Side chain changes in a minibinder for the acetolactate synthase small subunit

The target is the small subunit of an archaeal acetolactate synthase.

Target sequence: MNKMSGNTVAFILSLTVEDKPGVMERISRIFARRSINIDSITVGRISPGVSRIILSFKTEPDEARFVSSLLRKMFLVKSVDRLDPDNSVTRELAIVKFKTPDREAKLQVLKVLDEMGARILYTELSYIIAELTGSPSRIDEVLSKLSSYAFEFARSGIAAINL

Starting binder sequence: NNSGEIEVDIKKVYEEDMGRLIVVLRNAEGNVAALFALIDYLWEVGELESLPARTEGDTIYIDIEMSKEDVDRVDEDELRRRIREAGQ

Predicted structure:
């Protein structure tokens, strides 16, 4: 039975960590031992020797609370904050290649990209490379609308801050 | 000057066998509508041999190989007007 039937909730954690070798391995090990897939992980330096890690994942609320407690106990982790989806902002960047084998395909892709506020990075006769920015769900929406055209993409992962 | 209007520079180049159309769109910021207008116009003119367009900063650089006849058929003033209208 698939456990996604309503027990699984999306979580975003913001960690402040010391920027030392091995911190990412230890974080990943906690999630692996709990059998929780990390949907997105981003790391950025916020000051000398200190980085912020944004983790997104889905699990049961009790499991998320337990994982958060394990993360807070790590020596190199200075703080763990859960971001409130109703009181935070999230953004993601994606670079996507869209196949456009003829005029009609190219114009259709361009029309959707324009409506979604994308930015054209490069084109050729048979494809377009575009930059998408927005919430993760907004990027999912664009990719869904253009699913038959999108053939290669890379997503940055989530940046997020509480309000 | 970032008045919000796209600046369009167009240059026609004639080589032995083919022509080229060089278009530089400044203050464009990767503008999809402006690029759409350009591509749509050029397809009205003729078949395209290539379509390399690249965004660098606020500028889109385009250098398209076309037949000499098709280059001659490009109305620079009309193309400039279409791009600017679409990009607003």
């Amino acid at each position: 039975m698939n456990k996604m039937s309503g027990n699984t909730v999306a979580f975003i954690l913001s960690l402040t960590v010391e920027d030392k070798p091995g911190v990412m391995e230890r974080i990943s090990r906690i999630f692996a031992r709990r059998s929780i897939n990390i949907d997105s992980i981003t790391v950025g330096r916020i000051s000398p020797g200190v980085s912020r890690i944004i983790l997104s994942f889905k699990t049961e609320p009790d499991e998320a609370r337990f994982v958060s407690s394990l993360l807070r106990k790590m020596f190199l982790v200075k703080s763990v904050d859960r971001l409130d989806p109703d009181n935070s902002v999230t953004r993601e960047l994606a670079i996507v290649k869209f196949k456009t084998p003829d005029r009609e395909a190219k114009l259709q892709v361009l029309k959707v990209l324009d409506e979604m506020g994308a930015r054209i990075l490069y084109t050729e006769l048979s494809y377009i490379i575009a930059e998408l920015t927005g919430s993760p769900s907004r990027i999912d929406e664009v990719l869904s609308k253009l699913s038959s055209y999108a053939f290669e993409f890379a997503r940055s992962g989530i940046a997020a801050i509480n309000l | 000057n970032n008045s919000g209007e796209i600046e369009v520079d167009i240059k026609k180049v004639y080589e032995e066998d083919m022509g080229r159309l060089i278009v530089v769109l400044r203050n464009a910021e990767g503008n999809v509508a402006a690029l759409f207008a350009l591509i749509d116009y050029l397809w009205e003119v003729g078949e395209l041999e290539s379509l390399p367009a690249r965004t660098e900063g606020d500028t889109i650089y385009i250098d398209i190989e076309m037949s000499k006849e098709d280059v001659d058929r490009v109305d620079e003033d009309e193309l400039r007007r279409r791009i600017r209208e679409a990009g607003q």

All structures and binding effects here are a computer model's estimates, and none has been measured.

We begin with A33I in the binder's first helix, where alanine just grazes the target's D114. The variant is predicted to bind more weakly, and it has no reliable placement on the target. A branched, greasy side chain may be hard to fit beside that carboxylate.

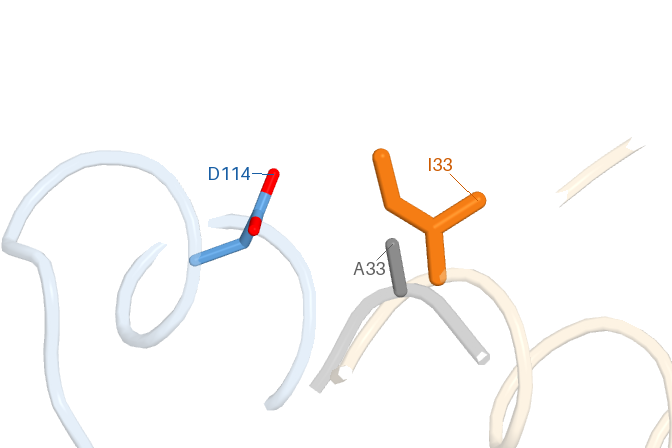
A33I near target D114, with the old side chain in gray, the new one in orange and the target in blue. The close-ups each come from a single predicted structure, whose polar contacts are dashed; a bond that most other predictions lack is treated as absent in the text.

One turn along the helix, F36I replaces a phenylalanine that rests against the target's L107 and L110. Predicted affinity decreases, and the complex becomes uncertain. Isoleucine is also hydrophobic, so the likely loss is the ring's reach and broad surface across those leucines.

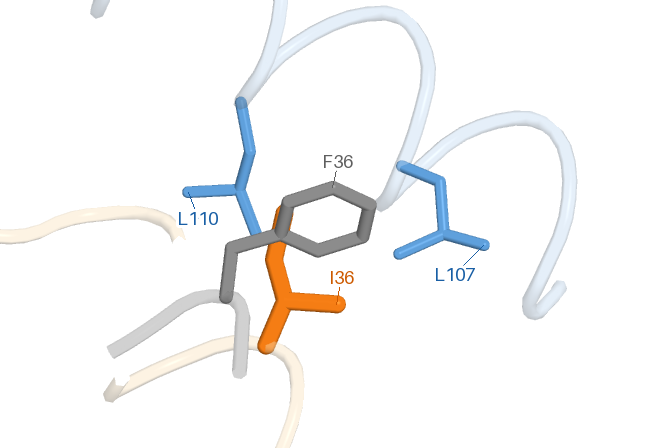
F36I beside target L107 and L110.

Now take L51N, in the binder's third strand. This leucine lies against the target's K106 and L125, with backbone hydrogen bonding to T123 and E124. The substitution is predicted to be severely damaging, leaving no dependable binding arrangement. A polar amide probably makes a poor neighbor for L125 and the hydrocarbon stem of K106.

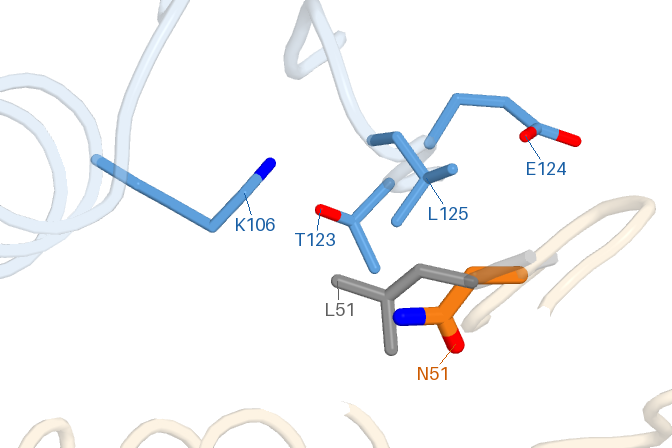
L51N with target K106, T123, E124 and L125.

Our next variant combines V32H, A33R and R54V. The binder's V32 nestles among target residues L110, L113, D114 and I120, while A33 skims D114 and R54 leans on Y122. The calculation strongly disfavors the combination and cannot place it convincingly. Histidine in valine's mostly hydrophobic niche is a plausible cause, though the effects cannot be separated.

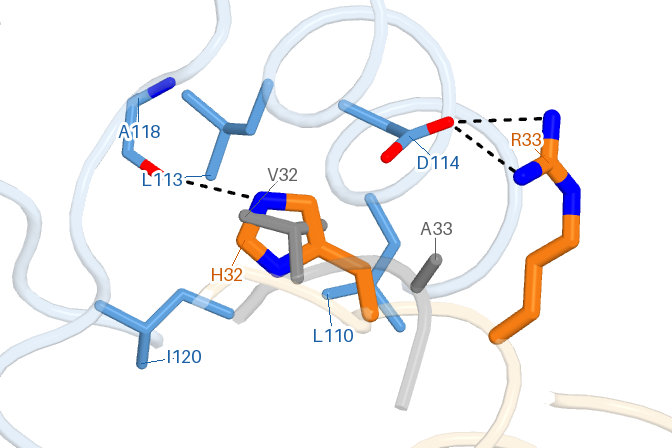
V32H and A33R near target L110, L113, D114, A118 and I120.

Consider E29K, L48F and L51Y together. E29, in a binder loop, has a backbone hydrogen bond to the target's R119. Both leucines touch L125, and L51 also meets K106, T123 and E124. This variant underperforms badly in silico, with no trustworthy complex. The rings may crowd L125, and lysine brings positive charge toward an arginine.

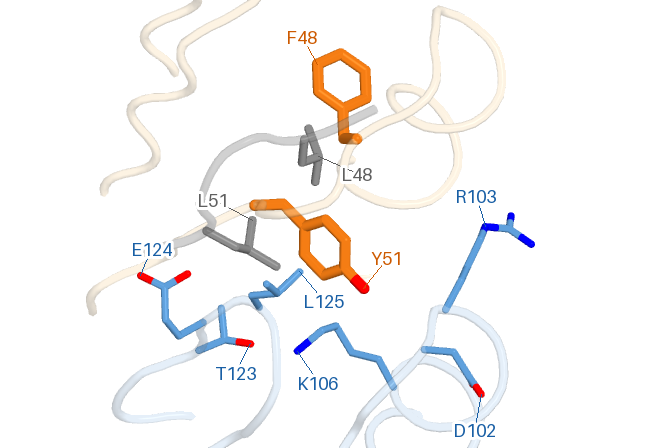
L51Y and L48F with target D102, R103, K106 and T123 through L125.

Then come A33H, W43F and R54M. The binder's W43 spreads over R103, K106 and L107 on the target helix, A33 brushes D114, and R54 contacts Y122. Predicted affinity decreases sharply, and the binder's position is unresolved. Phenylalanine may cover less of the helix, but added bulk at position 33 could also be responsible.

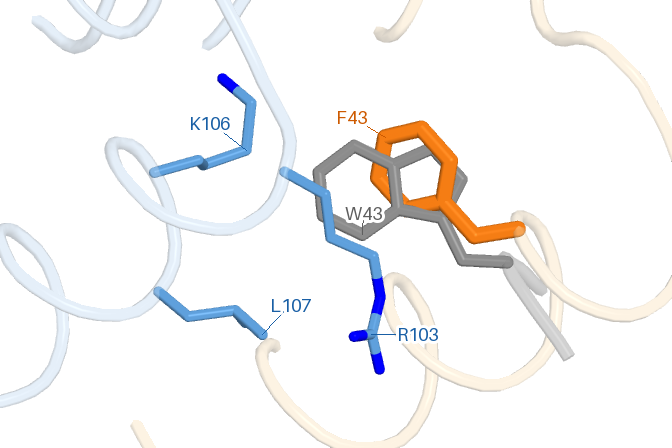
W43F beside target R103, K106 and L107.

E29Q, I39A and T55D change binder residues that touch the target's R119, K106 and I120 respectively. T55 hydrogen bonds to the I120 backbone, and also pairs with and rests on L121. The variant is predicted to bind far more weakly, without a credible arrangement. Burying aspartate's charge against the target strand could be costly, although that substitution is not tested alone.

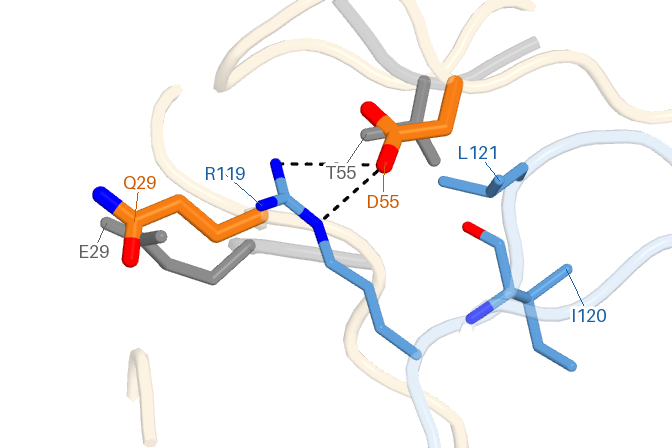
T55D and E29Q near target R119, I120 and L121.

In W43Y with A53F, we alter the tryptophan covering target R103, K106 and L107, and the binder strand's alanine, which pairs with and presses against T123. The pair is heavily disfavored by the calculation, and no clear complex emerges. There may be too little room for a ring where the strands meet, or tyrosine may stand in poorly for tryptophan.

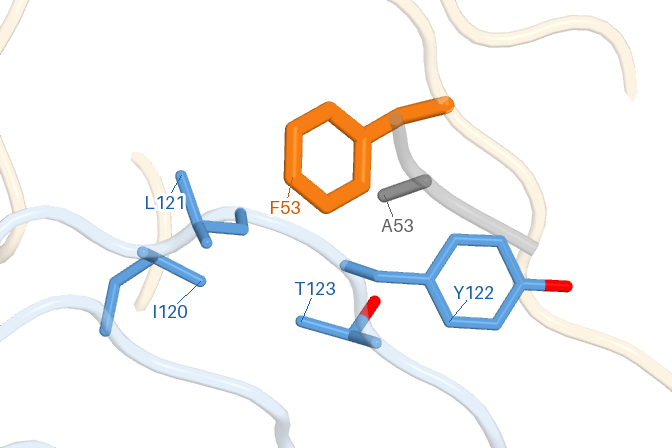
A53F near target I120 through T123.

Next we have E44A and L51A. The binder's helical E44 has no lasting target contact, while L51 meets K106 and T123 through L125. This variant outperforms the starting design in silico and becomes the parent sequence. A44 lightly touches R103, and A51 only grazes T123 and L125. Elsewhere, binder D40 loses its salt bridge to R103, and I39 and A53 lose their packing against K106 and T123. These contacts do not explain the gain, and neither substitution can take sole credit.

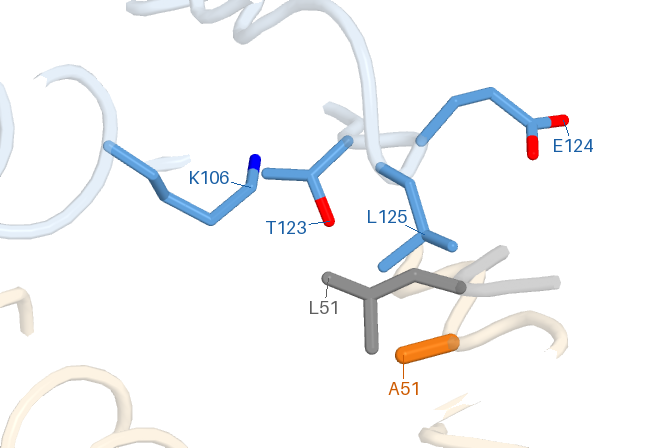
L51A with target K106, T123, E124 and L125.

On that background we try G30V, S50F and T55Y. The binder's G30 shares a backbone hydrogen bond with target I120, S50 skims L125, and T55 holds onto I120 and L121. The set is predicted to be highly damaging, and its placement is unreliable. Valine may restrict a loop shape open to glycine, while tyrosine is probably too long to reproduce threonine's hydrogen bond.

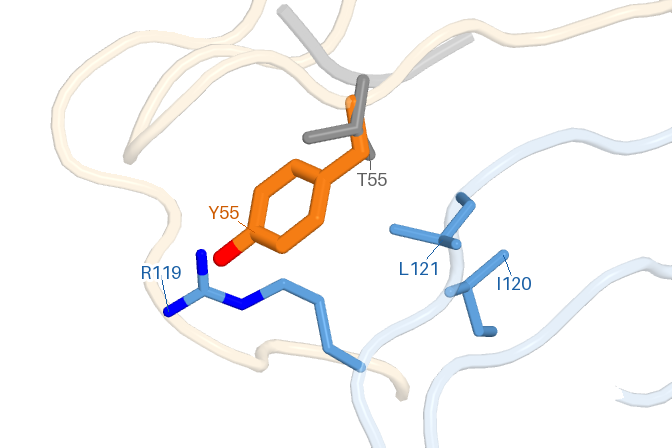
T55Y beside target R119, I120 and L121.

A53G removes a methyl group from the binder residue whose backbone pairs with the target's T123. It is predicted to bind more tightly, so we carry it forward. Glycine keeps the backbone pairing, and the binder's L35 now rests against T123. Removing the methyl may let the surfaces settle closer, consistent with the earlier suspicion that a ring would crowd this spot.

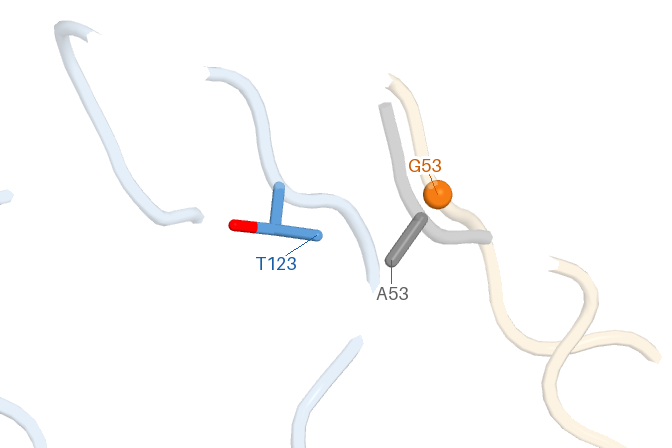
A53G beside target T123.

We turn to G30E and D40N. The binder's glycine bonds through its backbone to target I120, and its aspartate now only brushes L107. Predicted affinity decreases relative to the parent sequence. N40 retains the faint contact, but E30 has no steady partner, and the binder's N31 takes over at I120. That shift suggests the loop rearranges without glycine.

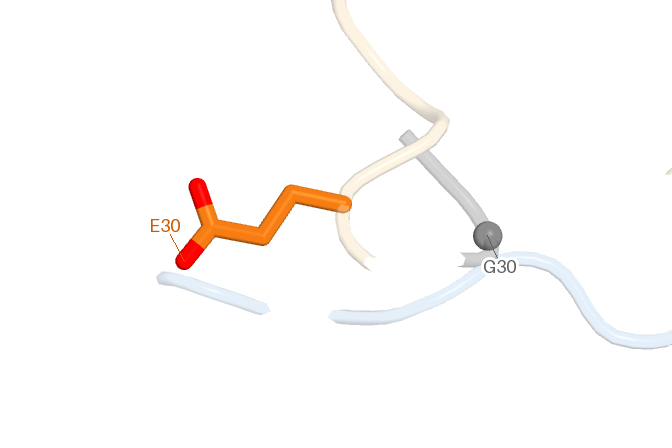
G30E, with the old binder overlaid on the new pose and no target residue near enough to draw.

E29N, L48Y and P52A come as a group. Binder E29 hydrogen bonds to target R119, L48 sits against L125, and P52 lightly touches Y122 through E124. The calculation disfavors this variant by a wide margin. N29 keeps the backbone bond, Y48 reaches both R103 and L125, and A52 grazes T123 and E124. Binder I39 gains K106 and L107, and L42 gains a backbone hydrogen bond to R103, but W43 leaves K106. The new contacts may come at the price of a poorer fit along the helix.

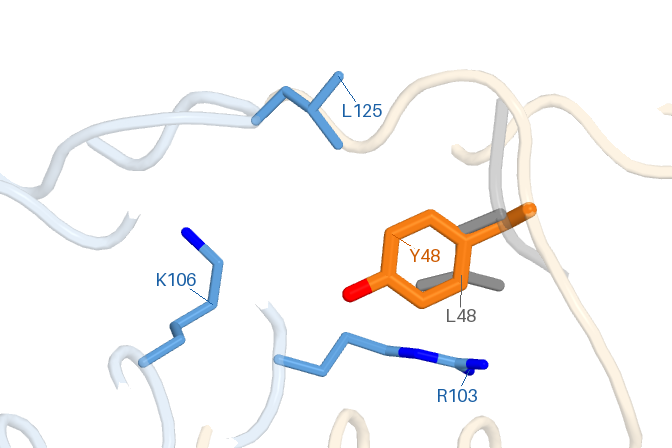
L48Y with target R103, K106 and L125.

With D40E and L48E, we change the binder residues that brush target L107 and rest on L125, respectively. The variant is predicted to bind much more weakly. E40 still grazes L107, while E48 keeps L125 and forms a salt bridge with R103. Binder I39 gains K106 and L107, but L35 loses T123, and W43 again leaves K106, now touching E104. The salt bridge apparently cannot compensate for the rearranged packing.

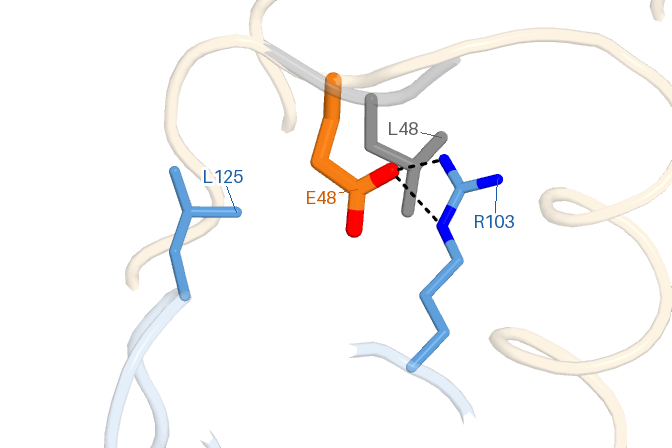
L48E beside target R103 and L125.

Now look at F36Y, D40F and L48K. Binder F36 covers target L107 and L110, D40 skims L107, and L48 lies on L125. Predicted affinity decreases steeply, and the model finds no convincing complex. A hydroxyl among leucines, an extra ring and a positive charge near R103 could each contribute.

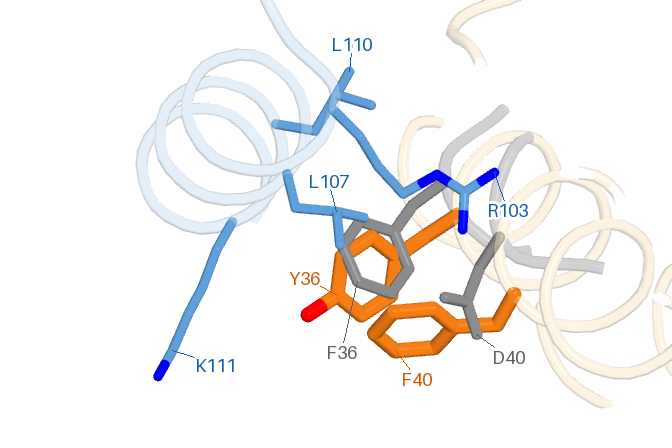
F36Y and D40F near target R103, L107, L110 and K111.

Another variant brings K11E, A51L and P52I. K11, in the binder's first strand, has no steady target contact. A51 lightly touches target T123 through L125, and P52 does the same along Y122 through E124. The combination is predicted to be advantageous and becomes the parent sequence. E11 also has no steady partner, but the restored L51 fits against K106 and T123 through L125, and I52 rests on Y122, although binder L35 loses T123. Fuller hydrophobic coverage is a likely reason, and replacing proline may suit the strand, but the contributions are not isolated.

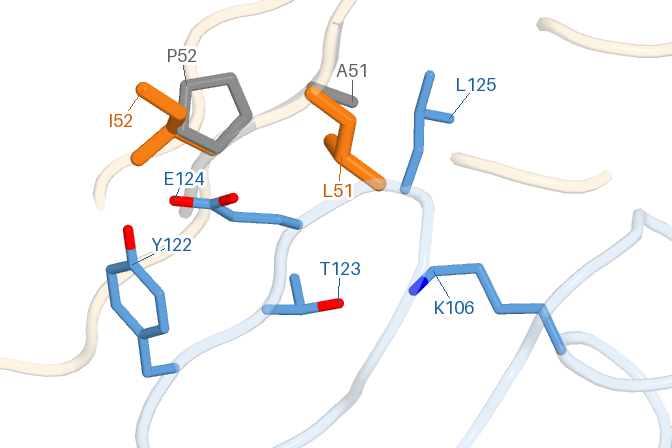
A51L and P52I with target K106 and Y122 through L125.

This is the best design of the series, and it far outperforms the start in silico, with a confidently modelled interface. It carries K11E, E44A, P52I and A53G, with position 51 back to leucine.

Final binder sequence: NNSGEIEVDIEKVYEEDMGRLIVVLRNAEGNVAALFALIDYLWAVGELESLIGRTEGDTIYIDIEMSKEDVDRVDEDELRRRIREAGQ

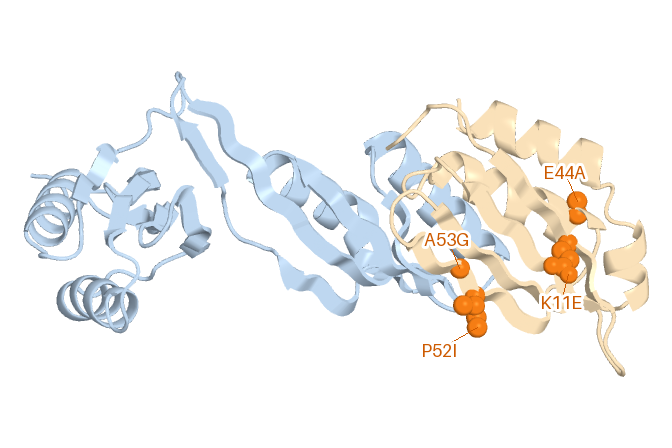
The whole final complex, with the target in pale blue, the binder in pale orange and side chains that differ from the start as orange spheres.

So what does this target want? The predictions favor hydrophobic coverage of its helix together with backbone pairing along its strand. On the binder's helix, that means a compact V32 among L110, L113 and I120, L35 on I120, a small residue at 33, the F36 ring over L107 and L110, and a broad W43 across R103, K106 and L107. In the loops, they favor G30 at I120, L48 at L125, and E29, which forms a salt bridge with R119 in the final model.

Along the binder's strand, the predictions favor a nonpolar residue at 51, with leucine in the best design, then I52 and R54 against Y122, glycine at 53 opposite T123, and T55 bonding to I120 and L121. They argue against asparagine at 51, isoleucine at 33 or 36, and, less directly, bulk at 30, 53 and 55 or a ring or charge at 48. Many of these preferences rest on grouped substitutions, and extra contacts alone do not ensure tighter predicted binding.